The target is the control of competence regulator ComK, YlbF/YmcA, from Thermoactinomycetaceae, possibly a single domain of it: MMTPAYEIRFDERLGIDRPLLHVEYEELPEELRQEFELKCQEVCARIPERIKCLEQEYLDRYEALKEAEDDETFYRLTDEMNDLSKTICDLNILFLYIEGTFLASSVHA

The starting design is a 77-residue minibinder: SSKILSLFILFDPAKTTFLPVLMPVHRFLVSAREKGAGVKIKVETDSGNEITVEIKDQSRKGIREVFSEVEKFVKAQ

Modelled complex:
């Protein structure tokens, strides 16, 4: 099996496609690098909408948390909200990583 | 409990909505609970308005109080 220079792979936990390099970014031929950068821009464009969806799921659980009458439901909601918060944090980190690592030349201009 | 962990949050009400304040508070509460610790949380605006909320344990009532006080404060700004 040939290993491609890069791939775009669905991340089940984050719920989005994300880029994965198999070579150094600086070693990508210009045509592949431009293609990769376009894919990275598409990923970054999707991240805000994914975050908004997760924020709504968080808020729905926060409202349910206010009404929970038993410890099992209360702490289950607390744990689900914590997982959503971690995913949102990781999406923000991914956005900054892609922007800073693969799109810095376009931001620099 | 004998251990209290502290969190300080500074935010600008003109630029920040409720969730960016609530989520760090919530993650801190979960982390402190995993360590068997109470919490002291201070939330302050750039203009110097502030609240401090302290709970000695992570009971359902205590956690609800933290969320309620933070929500009231942030939304009042």
């Amino acid at each position: 099996m040939m290993t491609p220079a890069y791939e775009i792979r669905f991340d089940e936990r984050l719920g989005i496609d994300r880029p994965l390099l198999h070579v150094e970014y600086e070693e990508l031929p210009e045509e592949l690098r431009q293609e990769f950068e376009l894919k990275c821009q598409e990923v970054c464009a999707r991240i805000p909408e994914r975050i908004k969806c997760l924020e709504q799921e968080y808020l729905d659980r926060y409202e349910a948390l206010k009404e929970a009458e038993d410890d099992e439901t209360f702490y289950r909601l607390t744990d689900e909200m914590n997982d959503l918060s971690k995913t949102i944090c990781d999406l923000n980190i991914l956005f900054l990583y892609i922007e800073g690592t693969f799109l810095a030349s376009s931001v620099h201009a | 409990s004998s251990k209290i962990l502290s969190l300080f949050i500074l935010f600008d009400p003109a630029k920040t909505t409720f969730l960016p304040v609530l989520m760090p508070v919530h993650r801190f509460l979960v982390s402190a609970r995993e360590k068997g610790a109470g919490v002291k949380i201070k939330v302050e605006t750039d203009s110097g308005n502030e609240i401090t909320v302290e709970i000695k344990d992570q009971s359902r009532k205590g956690i609800r109080e933290v969320f309620s006080e933070v929500e009231k404060f942030v939304k009042a700004q």

The site is a mostly helical surface running from target Glu55 to Ile88, with a loop at Ala68 to Asp70. The binder's first helix lies across target Tyr58, Tyr62 and the stretch from Tyr75 to Ile88. Its second helix meets target Tyr62, Leu65, Lys66, Phe74 and the loop. All structures and binding effects described here come from evaluating computer models of the interface, and none is measured.

In this binder, Pro13→Val is predicted not to alter binding. The position lies in a loop, and neither side chain makes lasting contact with the target, so the interface has little to gain or lose. The starting sequence remains the working design.

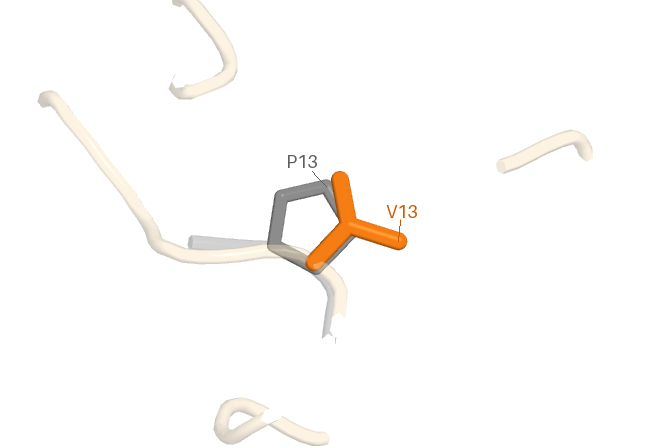
Pro13→Val, with the old side chain in gray and the new in orange; target residues, blue in these close-ups, are too distant to appear here. In every panel, a dashed line is a polar contact in that particular model; some don't hold up in repeat predictions, and the text doesn't count them.

The next change is Arg33→Tyr/Glu71→Gln, and the predicted hold on the target is far looser. In the working design, binder Arg33 on the first helix rests against target Tyr75. Binder Glu71 on the second helix hydrogen-bonds to target Tyr62 and forms a salt bridge with Lys66, which neutral glutamine cannot reproduce. The variant cannot be placed reliably on the target, and the loss cannot be assigned to either mutation. Both are dropped.

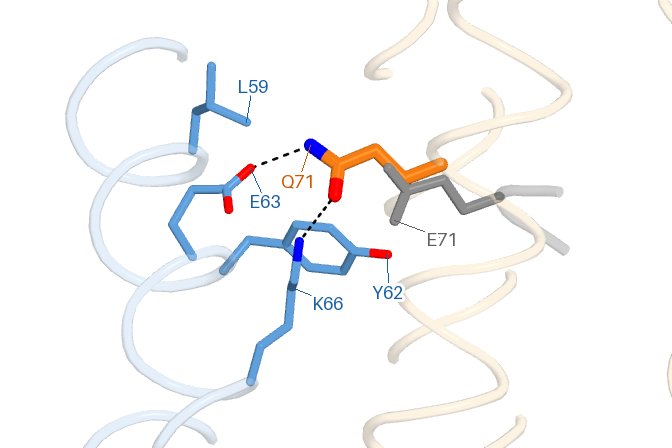
Glu71→Gln beside target Leu59, Tyr62, Glu63 and Lys66.

The model suggests that Arg27→Met leaves affinity lower than before. Both side chains reach from the first helix to target Ser85, so the contacts do not explain the decline. A hydrophobic residue may simply be a poor match for this polar spot. Arg27 stays.

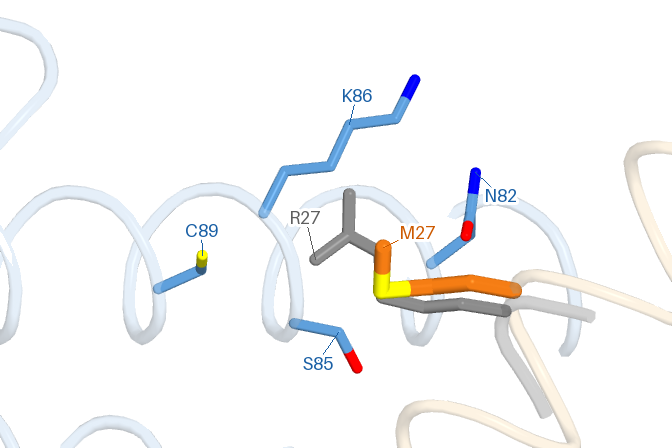
Arg27→Met near target Asn82, Ser85, Lys86 and Cys89.

Glu71→Asp reduces predicted binding. Aspartate keeps the hydrogen bond to target Tyr62 but loses the salt bridge to Lys66, and binder Leu22 also loses touch with target Tyr58. The charge is unchanged, which suggests that glutamate's extra length is needed to reach both partners. The working design keeps Glu71.

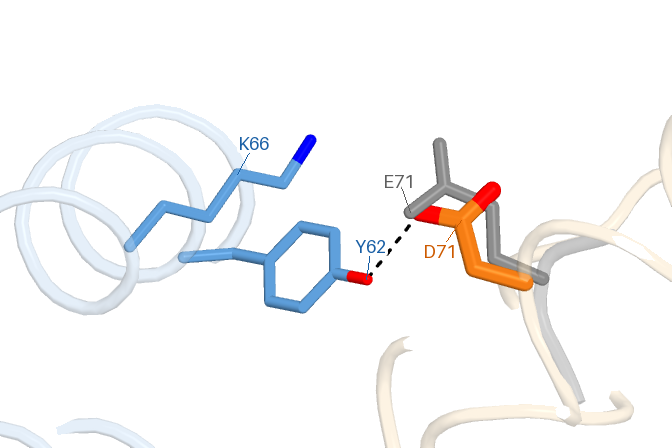
Glu71→Asp with target Tyr62 and Lys66.

With Arg27→Asp/Arg64→Leu, the modelled hold is tighter. Binder Asp27 hydrogen-bonds to target Ser85, which arginine only leaned against. On the second helix, Leu64 keeps the contact with target Phe74 but gives up arginine's hydrogen bonds to the backbone of Leu65, Lys66 and Ala68. Binder Arg60 now bonds to the Ala68 backbone and Met23 reaches target Ser85. Meanwhile, binder His26 loses its hydrogen bonds to target Tyr58 and Thr78, and Val30 leaves target Asn82. The new polar bond and a nonpolar neighbor for the Phe74 ring are both plausible contributors, but their effects cannot be separated. Both mutations enter the working design.

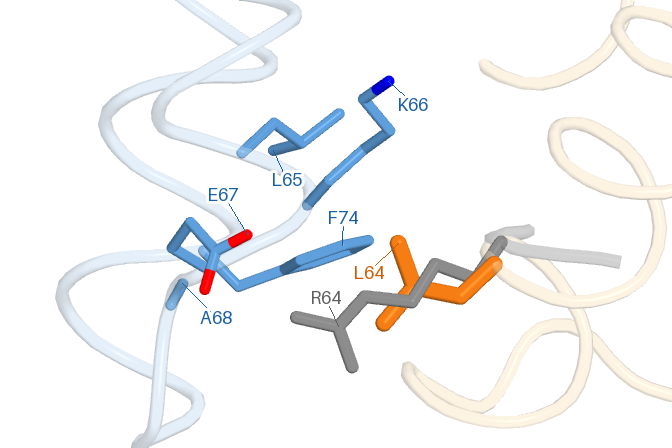
Arg64→Leu among target Leu65, Lys66, Glu67, Ala68 and Phe74.

The model suggests that Leu19→Ala lowers affinity. Leucine, early in the first helix, covers target Glu55, Tyr58 and Leu59, whereas alanine no longer reaches Tyr58. Binder Phe18, Pro20 and Met23 pick up contacts with target Leu59 or Glu55, but these apparently do not replace a full hydrophobic side chain against the ring. Leu19 is retained.

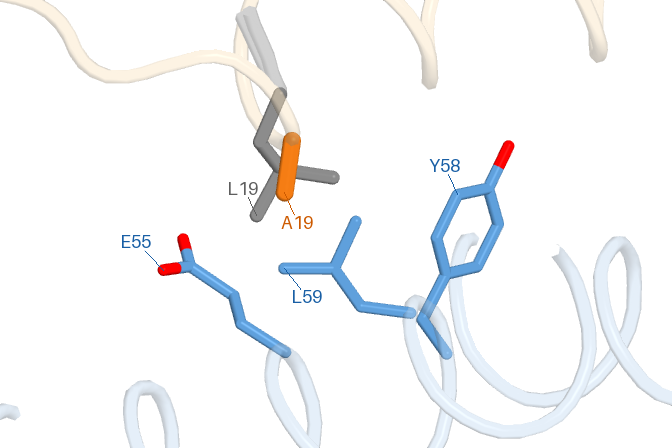
Leu19→Ala facing target Glu55, Tyr58 and Leu59.

In this binder, His26→Asn boosts predicted binding. By this stage the histidine, midway along the first helix, touches target Thr78, Met81 and Asn82 without hydrogen bonding. Asparagine bonds to the Thr78 backbone and stays against Met81. Around it, binder Asp27 gains a hydrogen bond to target Asn82, Val30 settles against target Thr78 and Asn82, and a like-charge approach between binder Glu71 and target Glu63 disappears. The smaller amide probably lets the helix seat better while supplying a bond of its own. Asn26 joins the working design.

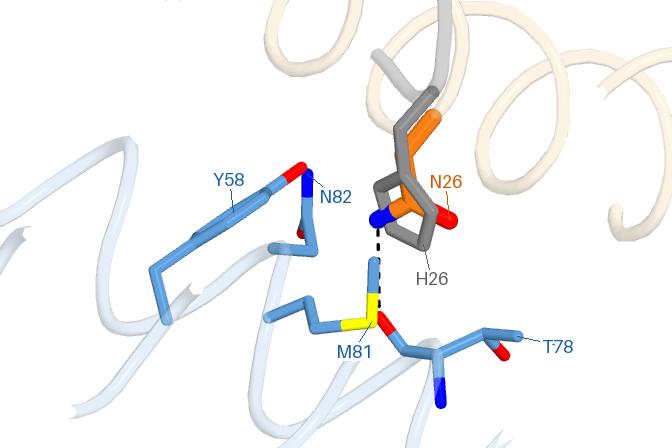
His26→Asn with target Tyr58, Thr78, Met81 and Asn82.

For Ile51→Val/Leu64→Gln, the computed hold is neither tighter nor looser. Binder position 51 is on a strand and makes no steady contact with the target. Gln64 stays against target Phe74 and trades leucine's packing against Lys66 for hydrogen bonds to the backbone of Leu65 and Ala68, while binder Arg60 engages more of the target loop. Polar and nonpolar solutions at position 64 seem about equivalent. Neither mutation is kept.

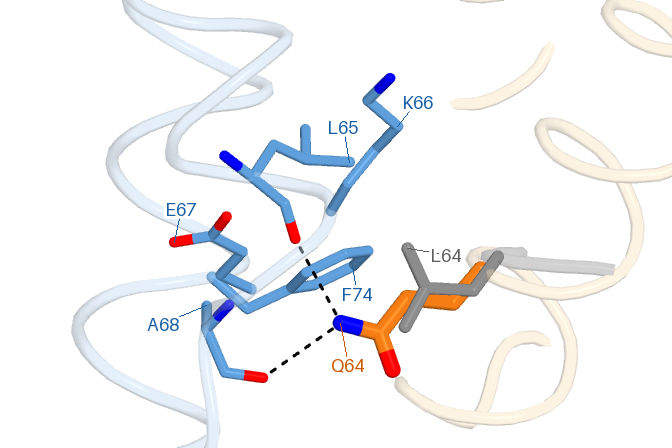
Leu64→Gln near target Leu65, Lys66, Ala68 and Phe74.

The model suggests that Asp27→Arg/Ile63→Val leaves affinity where it was. The restored arginine touches target Ser85 but lacks aspartate's hydrogen bonds to Asn82 and Ser85. Valine, on the second helix, meets target Phe74 as isoleucine does. Unless the mutations offset each other, the Asp27 bonds are not essential, which is a reason not to credit aspartate alone for the earlier gain. The working design is unchanged.

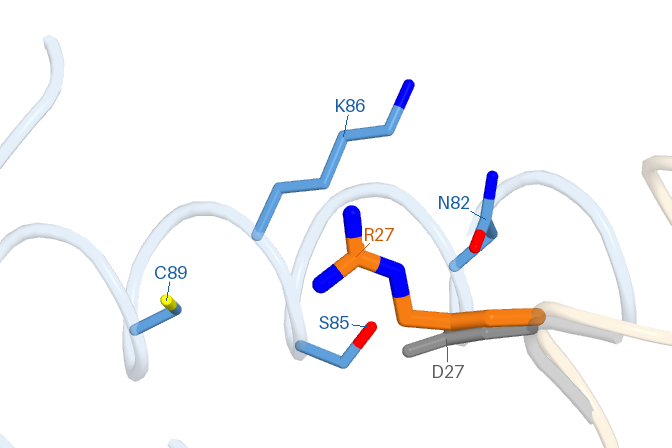
Asp27→Arg near target Asn82, Ser85, Lys86 and Cys89.

Phe18→Leu has no appreciable effect on predicted binding. Phenylalanine, in the loop before the first helix, touches target Tyr62, and leucine makes no lasting contact. Binder Leu22 also parts from target Tyr58, and Leu64 from target Lys66. The ring contact appears to be peripheral, though Phe18 stays.

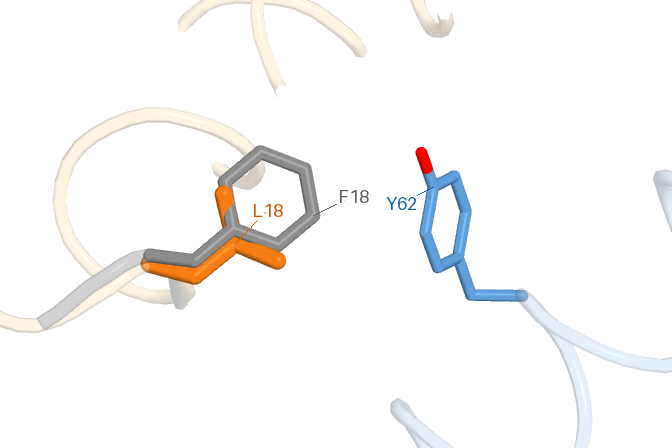
Phe18→Leu beside target Tyr62.

The change Ile63→Tyr/Leu64→Met leaves the predicted hold about the same. Binder Tyr63 extends beyond target Phe74 to Tyr75, and Met64 keeps leucine's contacts with target Lys66 and Phe74. Some packing is gained elsewhere, including binder Phe67 against Phe74, but hydrogen bonds from binder Arg33 to target Thr78 and from Arg60 to the Ala68 backbone are lost. This patch seems to accept larger side chains without rewarding them. The pair is not carried forward.

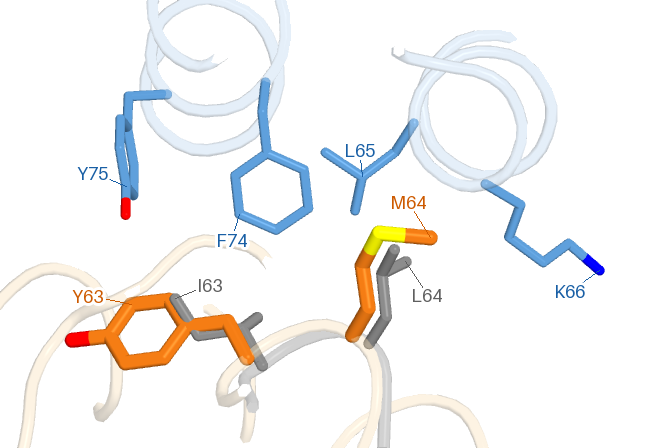
Ile63→Tyr/Leu64→Met with target Leu65, Lys66, Phe74 and Tyr75.

The model suggests that Leu22→Tyr/Asn26→Asp leaves affinity far lower than before. Binder Leu22 normally sits against target Tyr58 and Tyr62, with Asn26 one helical turn along. The variant has no dependable bound position, so any explanation is tentative. Tyrosine may crowd the target's rings, and aspartate cannot donate a hydrogen bond to the Thr78 backbone as an amide can. Both mutations are discarded.

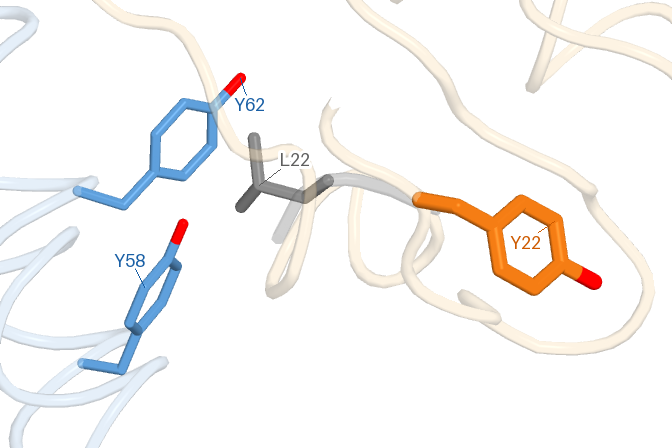
Leu22→Tyr beside target Tyr58 and Tyr62, with the variant laid onto the earlier design's pose.

In this binder, Arg60→Lys is not expected to alter binding. Lysine, at the start of the second helix, preserves the salt bridge to target Asp71, the contact with Phe74 and the main-chain hydrogen bond to Tyr75. Its bond to the target loop's backbone moves from Ala68 to Glu69, and it no longer touches Asp70. Either long, positive side chain appears to serve, and Arg60 remains.

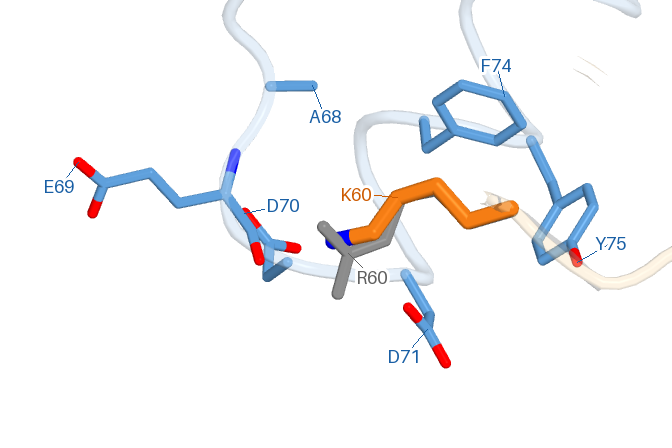
Arg60→Lys among target Ala68, Glu69, Asp70, Asp71, Phe74 and Tyr75.

With Leu22→Trp, the modelled hold is looser. Tryptophan keeps contact with target Tyr62 but loses Tyr58. Binder Phe18 gains target Leu59, while the salt bridge from binder Glu71 to target Lys66 breaks. The bulky ring probably fits poorly against the tyrosine pair and disturbs the neighboring contacts. Leu22 stays.

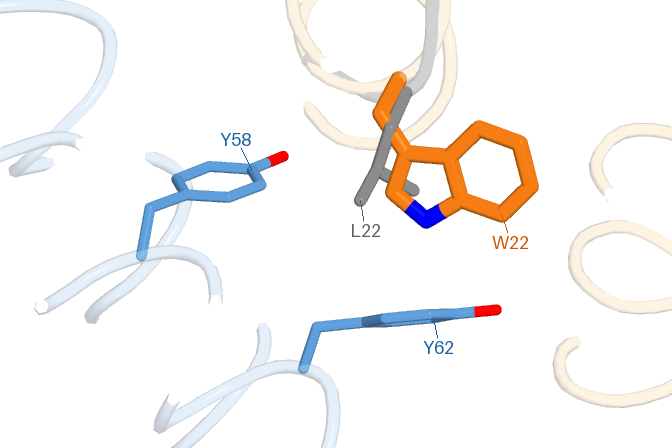
Leu22→Trp against target Tyr58 and Tyr62.

The model suggests that Arg33→Glu/Glu71→Lys lowers affinity sharply. In the working design, binder Arg33 now adds a hydrogen bond to target Thr78 and a salt bridge with Asp79 to its Tyr75 contact, while binder Glu71 still pairs with target Lys66. Each reversal would put like charges together, a plausible reason why no reliable complex emerges, though their separate costs are unknown. Neither is adopted.

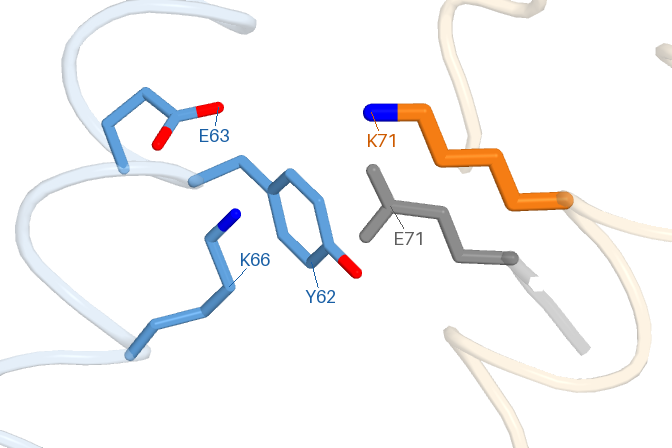
Glu71→Lys near target Tyr62, Glu63 and Lys66.

Ser2→Asn makes no real difference to predicted binding. This loop position at the binder's amino terminus has no steady target contact with either residue, and the serine is left in place.

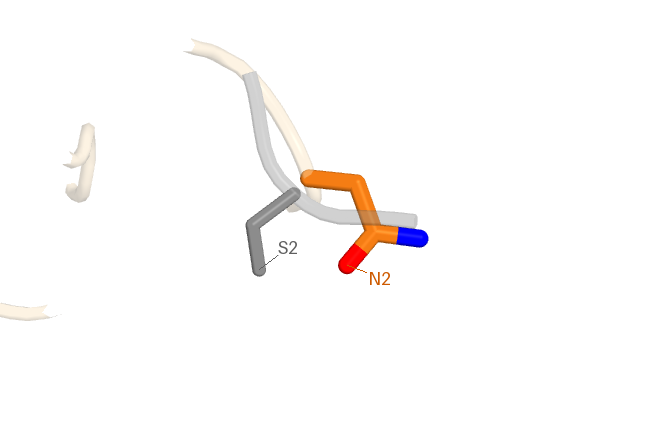
Ser2→Asn, with no target residue near enough to be drawn.

For Gln58→Leu, the computed hold is neither tighter nor looser. This binder loop residue hydrogen-bonds to target Tyr75 through its main chain, which leucine does equally well. Binder Arg33 loses its bonds to target Thr78 and Asp79 at no evident cost, suggesting that they are dispensable. Gln58 is retained.

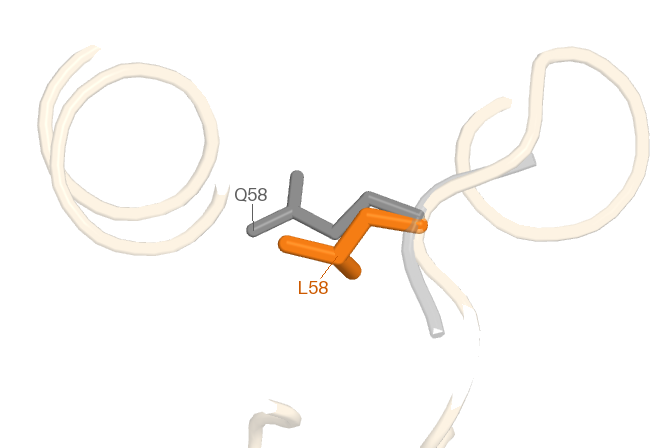
Gln58→Leu, with no target residue close enough to show.

The model suggests that Leu22→Ile/Asn26→Lys leaves affinity much lower than before. Binder Ile22 touches target Tyr58 but not Tyr62. Lys26 lies against target Tyr75, abandoning asparagine's contacts with Thr78 and Met81. The whole binder shifts: Pro20 moves onto target Tyr58, Met23 leaves Tyr58 and Ser85, and Phe18 exchanges Tyr62 for Leu59. A long, charged residue may not fit where asparagine sits, but the branched isoleucine could also contribute. Both are dropped.

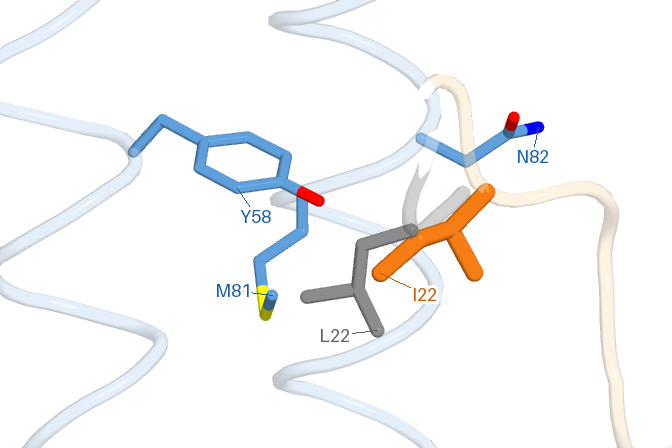
Leu22→Ile with target Tyr58, Met81 and Asn82, the old binder laid onto the new pose.

The best design overall carries His26→Asn/Arg27→Asp/Arg64→Leu, and is predicted to bind far better than the start, with a confidently modelled interface: SSKILSLFILFDPAKTTFLPVLMPVNDFLVSAREKGAGVKIKVETDSGNEITVEIKDQSRKGILEVFSEVEKFVKAQ

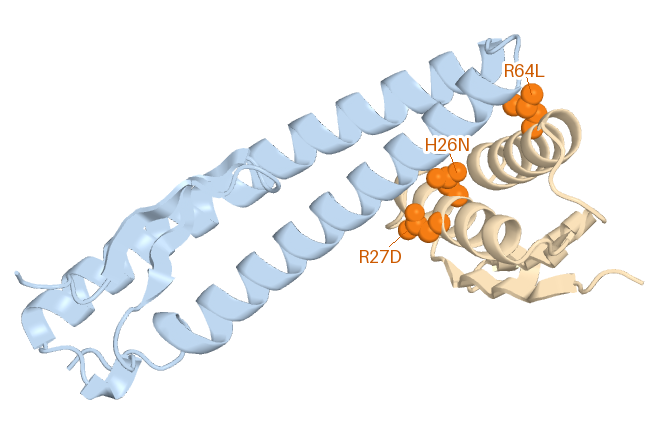
The final complex, with the target in pale blue, the binder in pale orange and the side chains that differ from the start as orange spheres.

The predictions favor aliphatic side chains over target Tyr58, Leu59 and Tyr62. Leucine suits binder positions 19 and 22, with Met23 alongside and Phe67 against target Tyr62 and Leu65, although those last two binder residues are untested. At position 26, a small neutral amide that bonds to the target Thr78 backbone is preferred to histidine. Position 27 appears to want a polar residue facing target Ser85, and position 71 a glutamate long enough to span target Tyr62 and Lys66. Around target Phe74 there is more freedom: arginine or lysine at position 60 pairs with target Asp71, and positions 63 and 64 accept several side chains that maintain contact with the ring.

The predictions disfavor alanine at binder position 19, tryptophan at 22, methionine at 27 and aspartate at 71. The largest modelled losses come from paired mutations that either alter position 22 while putting a charge at 26, or remove the native charges at both 33 and 71. The substitutions tried at positions 2, 13, 18, 51 and 58 offer no predicted gain.